# Tuning a nanobody against the RRM domain of SCAF4

The surface this nanobody covers runs along a helix, through a short loop and onto the adjoining strand, mixing polar and acidic side chains with hydrophobic spots and exposed backbone. It belongs to the RNA recognition motif (RRM) domain of human SR-related and CTD-associated factor 4 (SCAF4).

Target sequence: TTLWVGQLDKRTTQQDVASLLEEFGPIESINMIPPRGCAYIVMVHRQDAYRALQKLSRGNYKVNQKSIKIAWALN

Starting nanobody: EVQLVESGGGVVQPGGSLRLSCAASGFSSSALFMYWYRQAAGIERELIASISNRGVTNYVDSVKGRFTISRDNSENTMYLQMNSLRAEDTGLYYCAALIPVNRYTSGNYWGQGTLVTVSS

Modelled complex:
């Protein structure tokens, strides 16, 4: 189960994305896609990914002072 | 190039303590997360504790209050202090780490395991 985090500032790093998601549980992998302003994240546990999506899709969360979007990655 | 080496396993009596270490090398940045897994015979490998490079920790309920994960980012070394050990804690303990392999990509890497046996 892969999360997509979008609308990332071009200066956003893997550390910034890791820090956003660290409270929800362990991370399996991070792949940043700078030309598209997004990142793909796989959490070790599916339930942690569900909780992250639910919480971060509600409200106005920001990374590097830019509001982010979060969704399930489309295959 | 990336290597994780566990140490500190051994045989202890119930109620005893052990301290595991994991030394990570072969990369220039710090690991974003480090993890301890354990695997008992006939059971799937279980994540038991994790720690971020900012010191944020998570534990499974079965080890809370008995195990403490810590890390030294300057040496890319992680520790697991295991107290009040029980027979069900017996198993092969693996460290793992989420490591940046380049500016944009991080992956998870594993050690070989160190054996912990809790028996009288």

All structures and swap outcomes here are computed rather than measured. Numbering is sequential along each chain and follows no antibody scheme. Each variant is built on, and compared with, the best design so far, called the baseline.

## 1. Phe33 to Trp

Modelling Phe33 to Trp suggests better binding to the target. In CDR1, Phe33 rests against target Glu22 and Ile27. The larger indole keeps both and also reaches Gly25 and Pro26 in the target's loop, although binder Leu47 loses touch with that proline. Broader coverage of the loop plausibly explains the gain, and Trp33 joins the baseline.

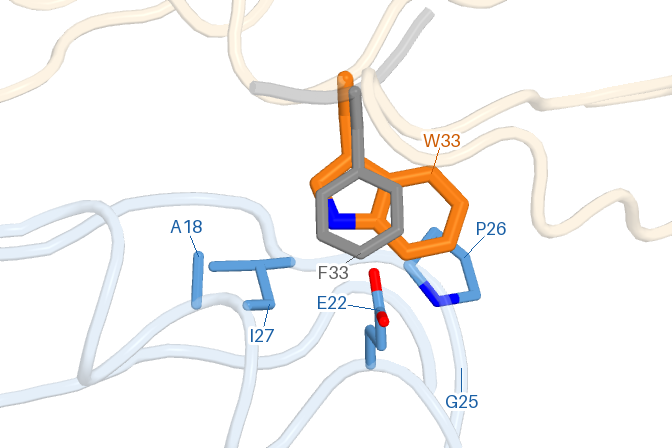
Phe33 to Trp, with the old side chain gray, the new one orange, and target residues including Glu22, Gly25, Pro26 and Ile27 blue. Each close-up shows one of several predicted models, with close polar atoms joined by dashes; the description keeps to bonds found in a majority of the models.

## 2. Asn58 to His

Relative to the baseline, Asn58 to His seems to leave predicted complex formation unaffected. In CDR2, Asn58 only grazes target Gly25 and Pro26. His58 settles against both and hydrogen bonds to the backbone of target Glu22, while binder Leu47 regains target Pro26. The added contacts bring no clear benefit, so the baseline stays.

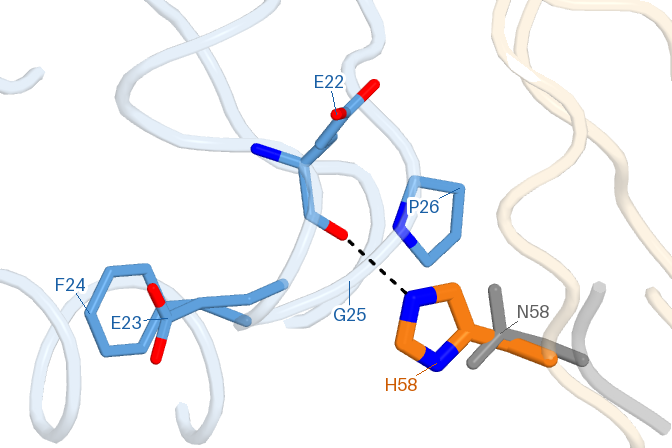
Asn58 to His beside the target stretch from Glu22 to Pro26.

## 3. Leu32 to His and Leu98 to Gln

For Leu32 to His with Leu98 to Gln, the prediction is much weaker binding. Position 32 in CDR1 shifts from target Gln15 to Gln14 and Ala18, while position 98 in CDR3 still meets target Ile27, now with a polar amide. Binder Ser106 loses its hydrogen bonds to target Gln14. Either that loss or a poorer hydrophobic match could be responsible, and neither swap is kept.

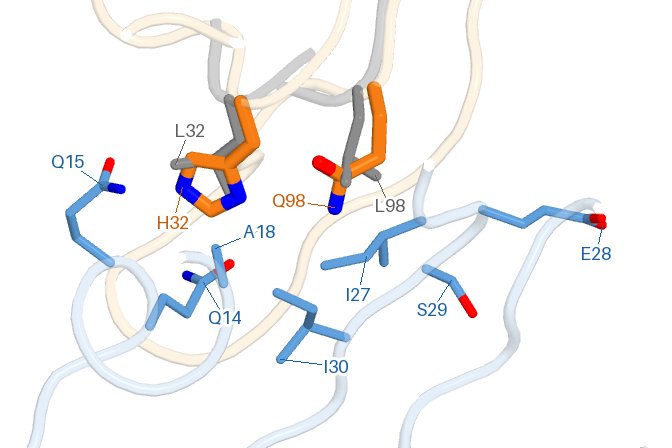
Leu32 to His and Leu98 to Gln, with target Gln14, Gln15, Ala18 and Ile27.

## 4. Asn53 to Phe

With Asn53 to Phe, binding is predicted to be impaired. In CDR2, Asn53 hydrogen bonds to Gln15 on the target helix, whereas Phe53 can only lean against it. A large aromatic ring may be a poor match for this polar spot. The baseline keeps Asn53.

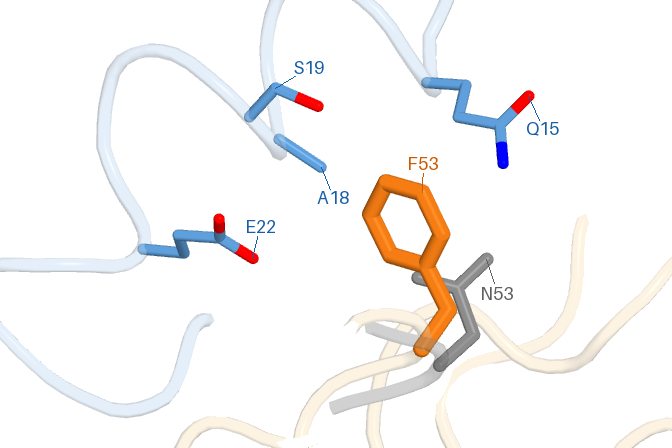
Asn53 to Phe near target Gln15, Ala18, Ser19 and Glu22.

## 5. Asn58 to His and Ser106 to Asn

Modelling Asn58 to His together with Ser106 to Asn points to better binding. His58 again covers target Gly25 and Pro26 and bonds to the Glu22 backbone. In CDR3, Ser106 bonds to target Gln14 and pairs backbone to backbone with target Ile30. Asn106 keeps a bond to Gln14 and uses its side chain both to bond to the Ile30 backbone and to pack against that residue. The backbone of binder Thr105 also picks up target Gln14.

Since His58 alone is neutral, the gain probably comes from Asn106 or from the combination. Both are carried forward.

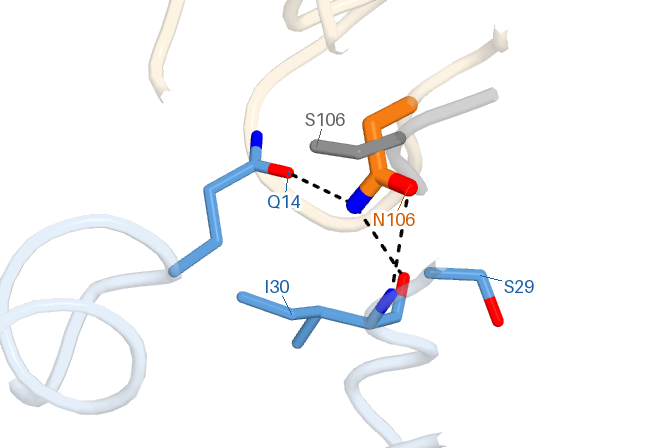
Ser106 to Asn with target Gln14, Ser29 and Ile30.

## 6. Arg54 to Ile and Val56 to Arg

Against the baseline, Arg54 to Ile with Val56 to Arg is predicted to strongly disfavor the complex. In CDR2, Arg54 forms a salt bridge with target Glu22 and a hydrogen bond to target Ser19. Ile54 merely touches Glu22. Arg56 adds target Glu23 to the valine's Glu22 contact, but forms no salt bridge.

Binder Tyr104 also loses its backbone pairing with target Met32. The swaps are not separated, but a nearby positive charge appears to be no substitute for a well-placed one. Both are dropped.

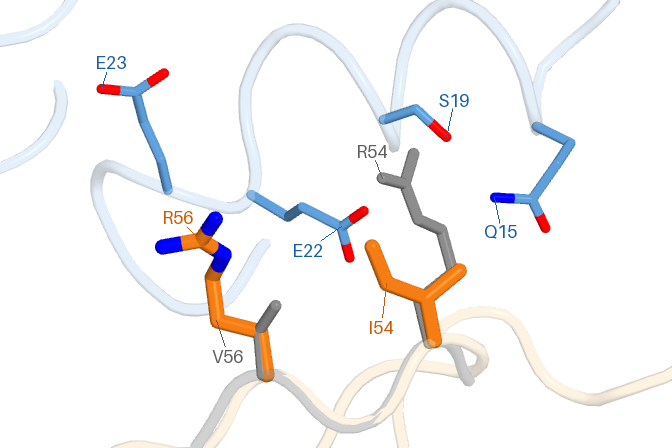
Arg54 to Ile and Val56 to Arg, with target Gln15, Ser19, Glu22 and Glu23.

## 7. Leu32 to Arg and Arg103 to Glu

For Leu32 to Arg with Arg103 to Glu, the computed verdict is essentially unchanged binding. Where Leu32 rests on target Gln15, Arg32 hydrogen bonds to both Gln14 and Gln15, but binder Thr105 loses its bond to target Gln14. Position 103 in CDR3 holds that same glutamine through its backbone before and after, which may be why a charge reversal is tolerated. The baseline stays.

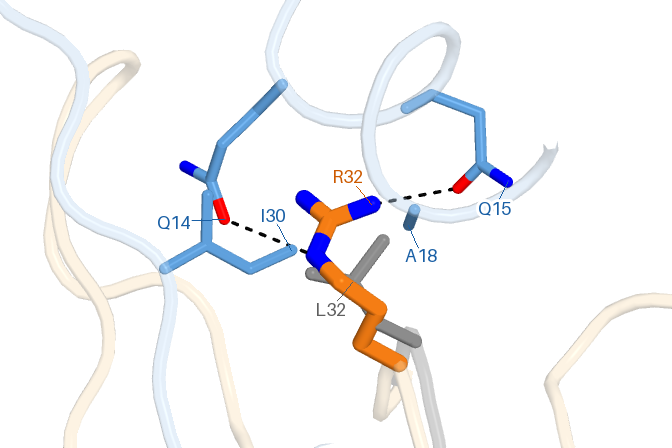
Leu32 to Arg among target Gln14, Gln15, Ala18 and Ile30.

## 8. Tyr35 to His and Leu98 to Gly

Under Tyr35 to His and Leu98 to Gly, binding is expected to suffer. In CDR1, His35 retains the tyrosine's contact with target Pro26 and its bond to the Ile27 backbone. Gly98 gives up the leucine's packing against target Ile27 and Glu28, and binder Asn106 loses its bond to target Gln14. The missing leucine is a plausible cause, though His35 may contribute. Neither is kept.

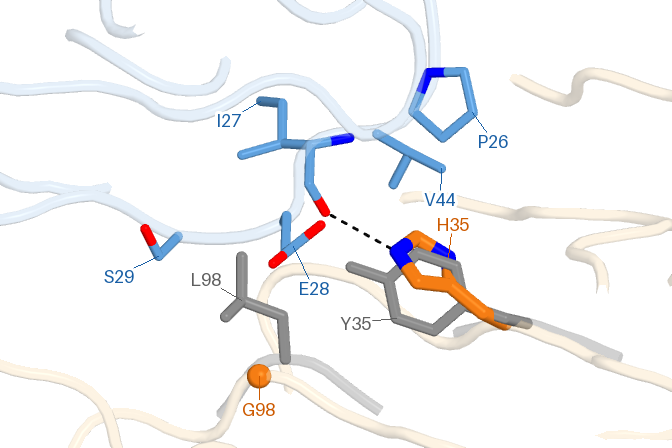
Tyr35 to His and Leu98 to Gly, with target Pro26, Ile27, Glu28, Ser29 and Val44.

## 9. Asn106 to Tyr

Modelling Asn106 to Tyr suggests poorer binding. Tyr106 pairs backbone to backbone with target Ile30, but lies against target Gln14 without the asparagine's hydrogen bond. Binder Asn102 and Thr105 also lose their backbone bonds to that glutamine. The ring seems to disrupt a polar network, and a new bond from Thr105 to target Asn31 does not make up for it. Asn106 stays.

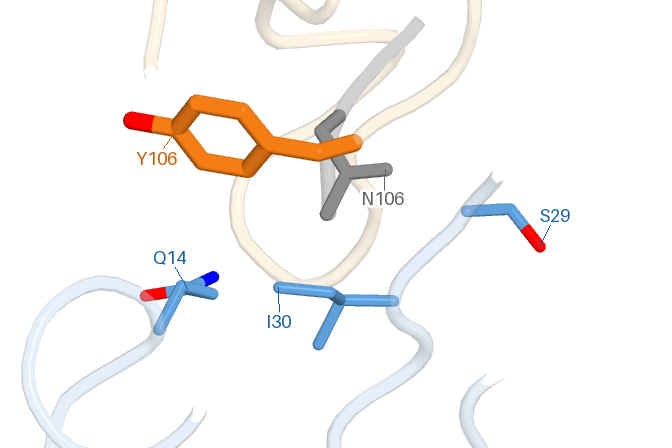
Asn106 to Tyr with target Gln14, Ser29 and Ile30.

## 10. Pro100 to Asn

Relative to the baseline, Pro100 to Asn appears to disfavor the modelled complex. Both residues touch target Gln14, and the asparagine adds a hydrogen bond. However, binder Tyr104 loses its backbone pairing with target Met32, and binder Asn106 its packing against target Ile30. The rigid proline may hold CDR3 in a shape that fits the strand, and it is retained.

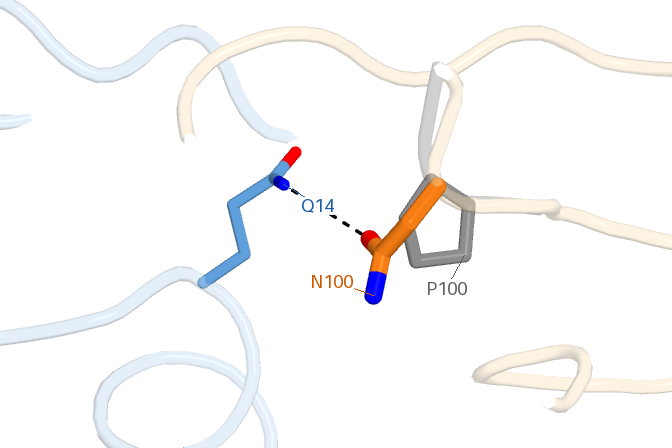
Pro100 to Asn next to target Gln14.

## 11. Leu32 to Trp

For Leu32 to Trp, the prediction is a large loss of binding. Leu32 simply sits against target Gln15, while Trp32 hydrogen bonds to it and reaches target Gln14 and Ile30. These contacts do not explain the drop, though a rigid indole might crowd the spot where CDR3 docks. Leu32 stays.

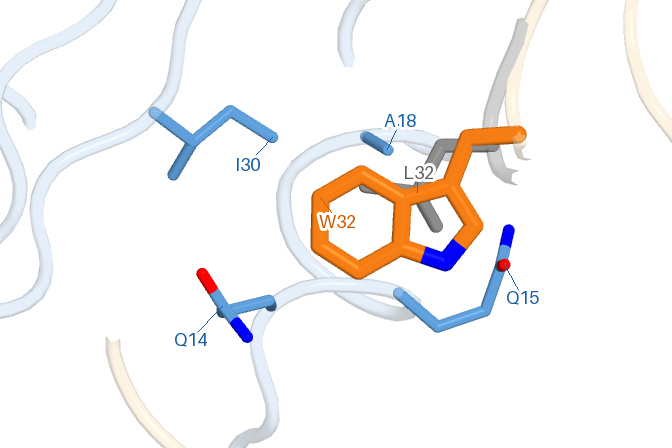
Leu32 to Trp among target Gln14, Gln15, Ala18 and Ile30.

## 12. Trp33 to Phe and Asn53 to Ile

With Trp33 to Phe and Asn53 to Ile, predicted binding is roughly preserved. Phe33 loses target Gly25 but holds Glu22, Ile27 and, unlike in the starting design, Pro26. Ile53 trades the hydrogen bond to target Gln15 for packing. Both swaps may be mild in this setting, or their effects may cancel. The baseline is unchanged.

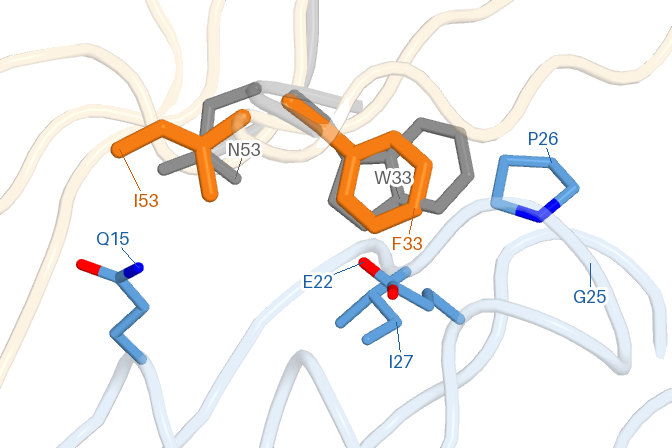
Trp33 to Phe and Asn53 to Ile, with target Gln15, Glu22, Gly25, Pro26 and Ile27.

## 13. Leu98 to Glu

Modelling Leu98 to Glu suggests far poorer binding. Leu98 lies against target Ile27 and Glu28, but the variant cannot be placed reliably on the target, so its contacts are unknown. A carboxylate would probably be costly to bury beside an isoleucine and be repelled by the target's glutamate. The swap is dropped.

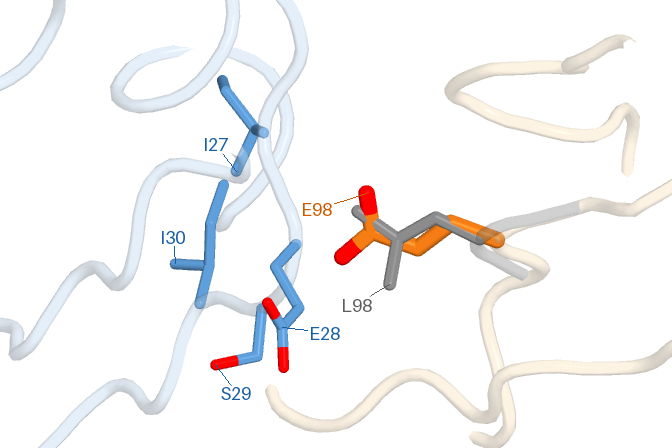
Leu98 to Glu beside the target stretch from Ile27 to Ile30.

## 14. Ser52 to His

Compared with the baseline, Ser52 to His is predicted to sharply disfavor complex formation. In CDR2, the small Ser52 hydroxyl bonds to target Glu22. With histidine, no trustworthy binding arrangement emerges, perhaps because the ring has no room where several binder residues converge on that glutamate. Ser52 remains.

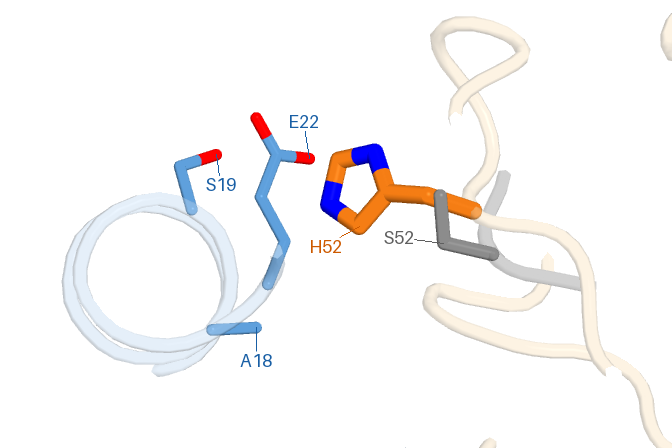
Ser52 to His near target Ala18, Ser19 and Glu22.

## 15. Ser50 to Leu

For Ser50 to Leu, the computed result is much weaker binding. Ser50 in CDR2 sits against target Pro26, while the leucine variant's position on the target is too uncertain to read contacts from. Leucine suits proline chemically, so lack of space is the likelier problem. The baseline keeps Ser50.

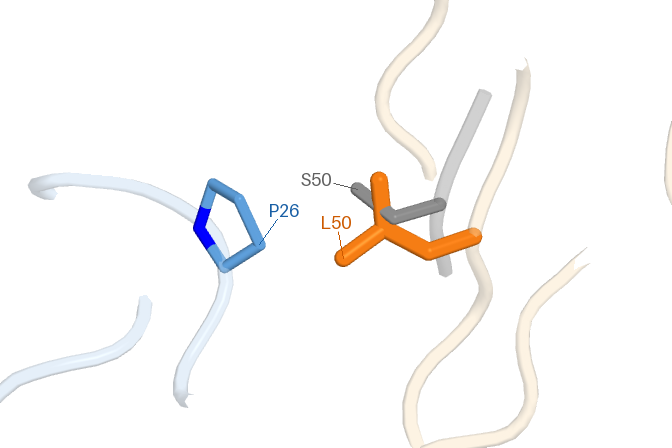
Ser50 to Leu next to target Pro26.

## 16. Thr57 to Pro and Arg103 to Pro

Under Thr57 to Pro and Arg103 to Pro, binding is predicted to improve. Position 57 in CDR2 has no lasting target contact with either residue, and Pro103 keeps the arginine's backbone bond to target Gln14. Binder Ser52 and Leu98 gain packing against target Glu22 and Ser29, respectively, while binder Asn53 goes from bonding with target Gln15 to resting against it.

The prolines may stiffen their loops in useful shapes, but neither can be credited alone. Both join the baseline.

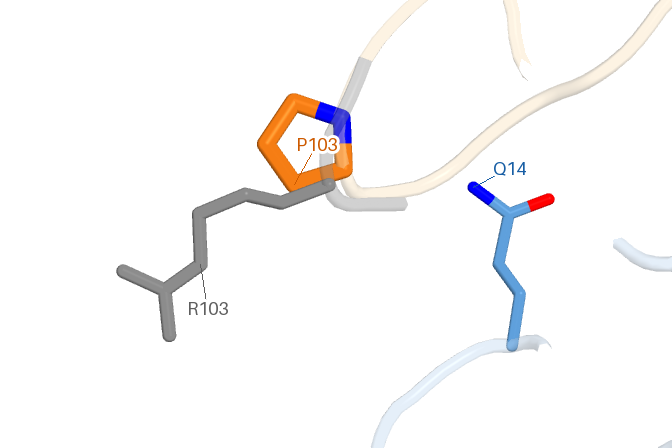
Arg103 to Pro next to target Gln14.

## 17. Trp33 to Ile and Tyr104 to Met

Modelling Trp33 to Ile with Tyr104 to Met points to poorer binding. Of the tryptophan's partners, Ile33 keeps only target Ile27, and binder Tyr35 and Ser50 come off target Pro26. In CDR3, Met104 still touches target Met32 and Pro34 and adds Thr12 and Thr13, but loses the backbone pairing with Met32. Either loss could account for the result, and neither swap is kept.

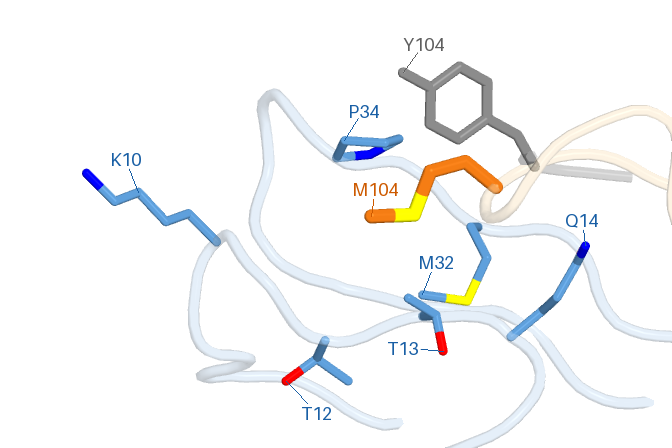
Tyr104 to Met with target Thr12, Thr13, Met32 and Pro34.

## The resulting design

The best design overall is variant 16, carrying Phe33 to Trp, Thr57 to Pro, Asn58 to His, Arg103 to Pro and Ser106 to Asn. It is predicted to bind far better than the starting nanobody, and its interface is modelled with confidence.

Final sequence: EVQLVESGGGVVQPGGSLRLSCAASGFSSSALWMYWYRQAAGIERELIASISNRGVPHYVDSVKGRFTISRDNSENTMYLQMNSLRAEDTGLYYCAALIPVNPYTNGNYWGQGTLVTVSS

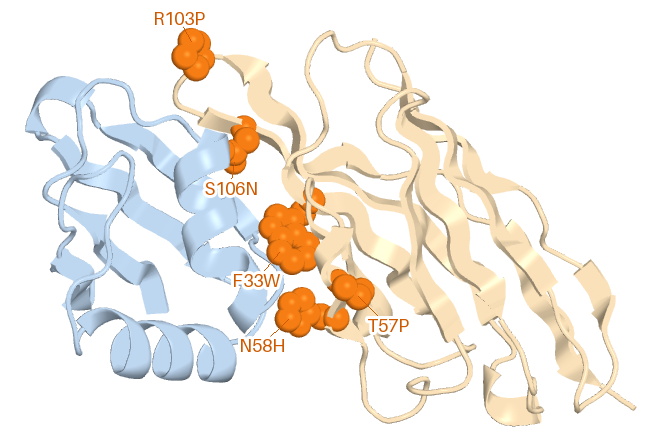
The whole final complex, with the target pale blue, the binder pale orange and the side chains that differ from the start as orange spheres.

## What this target wants from a binder

Over the target's Gly25 to Ile27 loop, the predictions favor aromatic and hydrophobic cover: an aromatic ring at binder position 33, supported by Tyr35, His58 and Leu98. Every variant that replaces Leu98 fares worse, although only glutamate is tested alone.

Around target Glu22, they favor a small hydrogen-bonding residue at binder position 52 and a salt-bridging arginine at 54.

At target Gln14 and the strand from Ile30 to Met32, they favor a CDR3 that presents its backbone for hydrogen bonds, with proline at 100 and a compact polar residue such as asparagine at 106. Every variant that loses the backbone pairing between binder position 104 and target Met32 does worse. Prolines at binder positions 57 and 103 are favored as a pair.

The predictions argue against bulky aromatics at binder positions 32, 53 and 106, large side chains at 50 and 52, and negative charge at 98. They also give no reason to accept a swap just because it adds a hydrogen bond, especially when neighboring contacts are lost in exchange.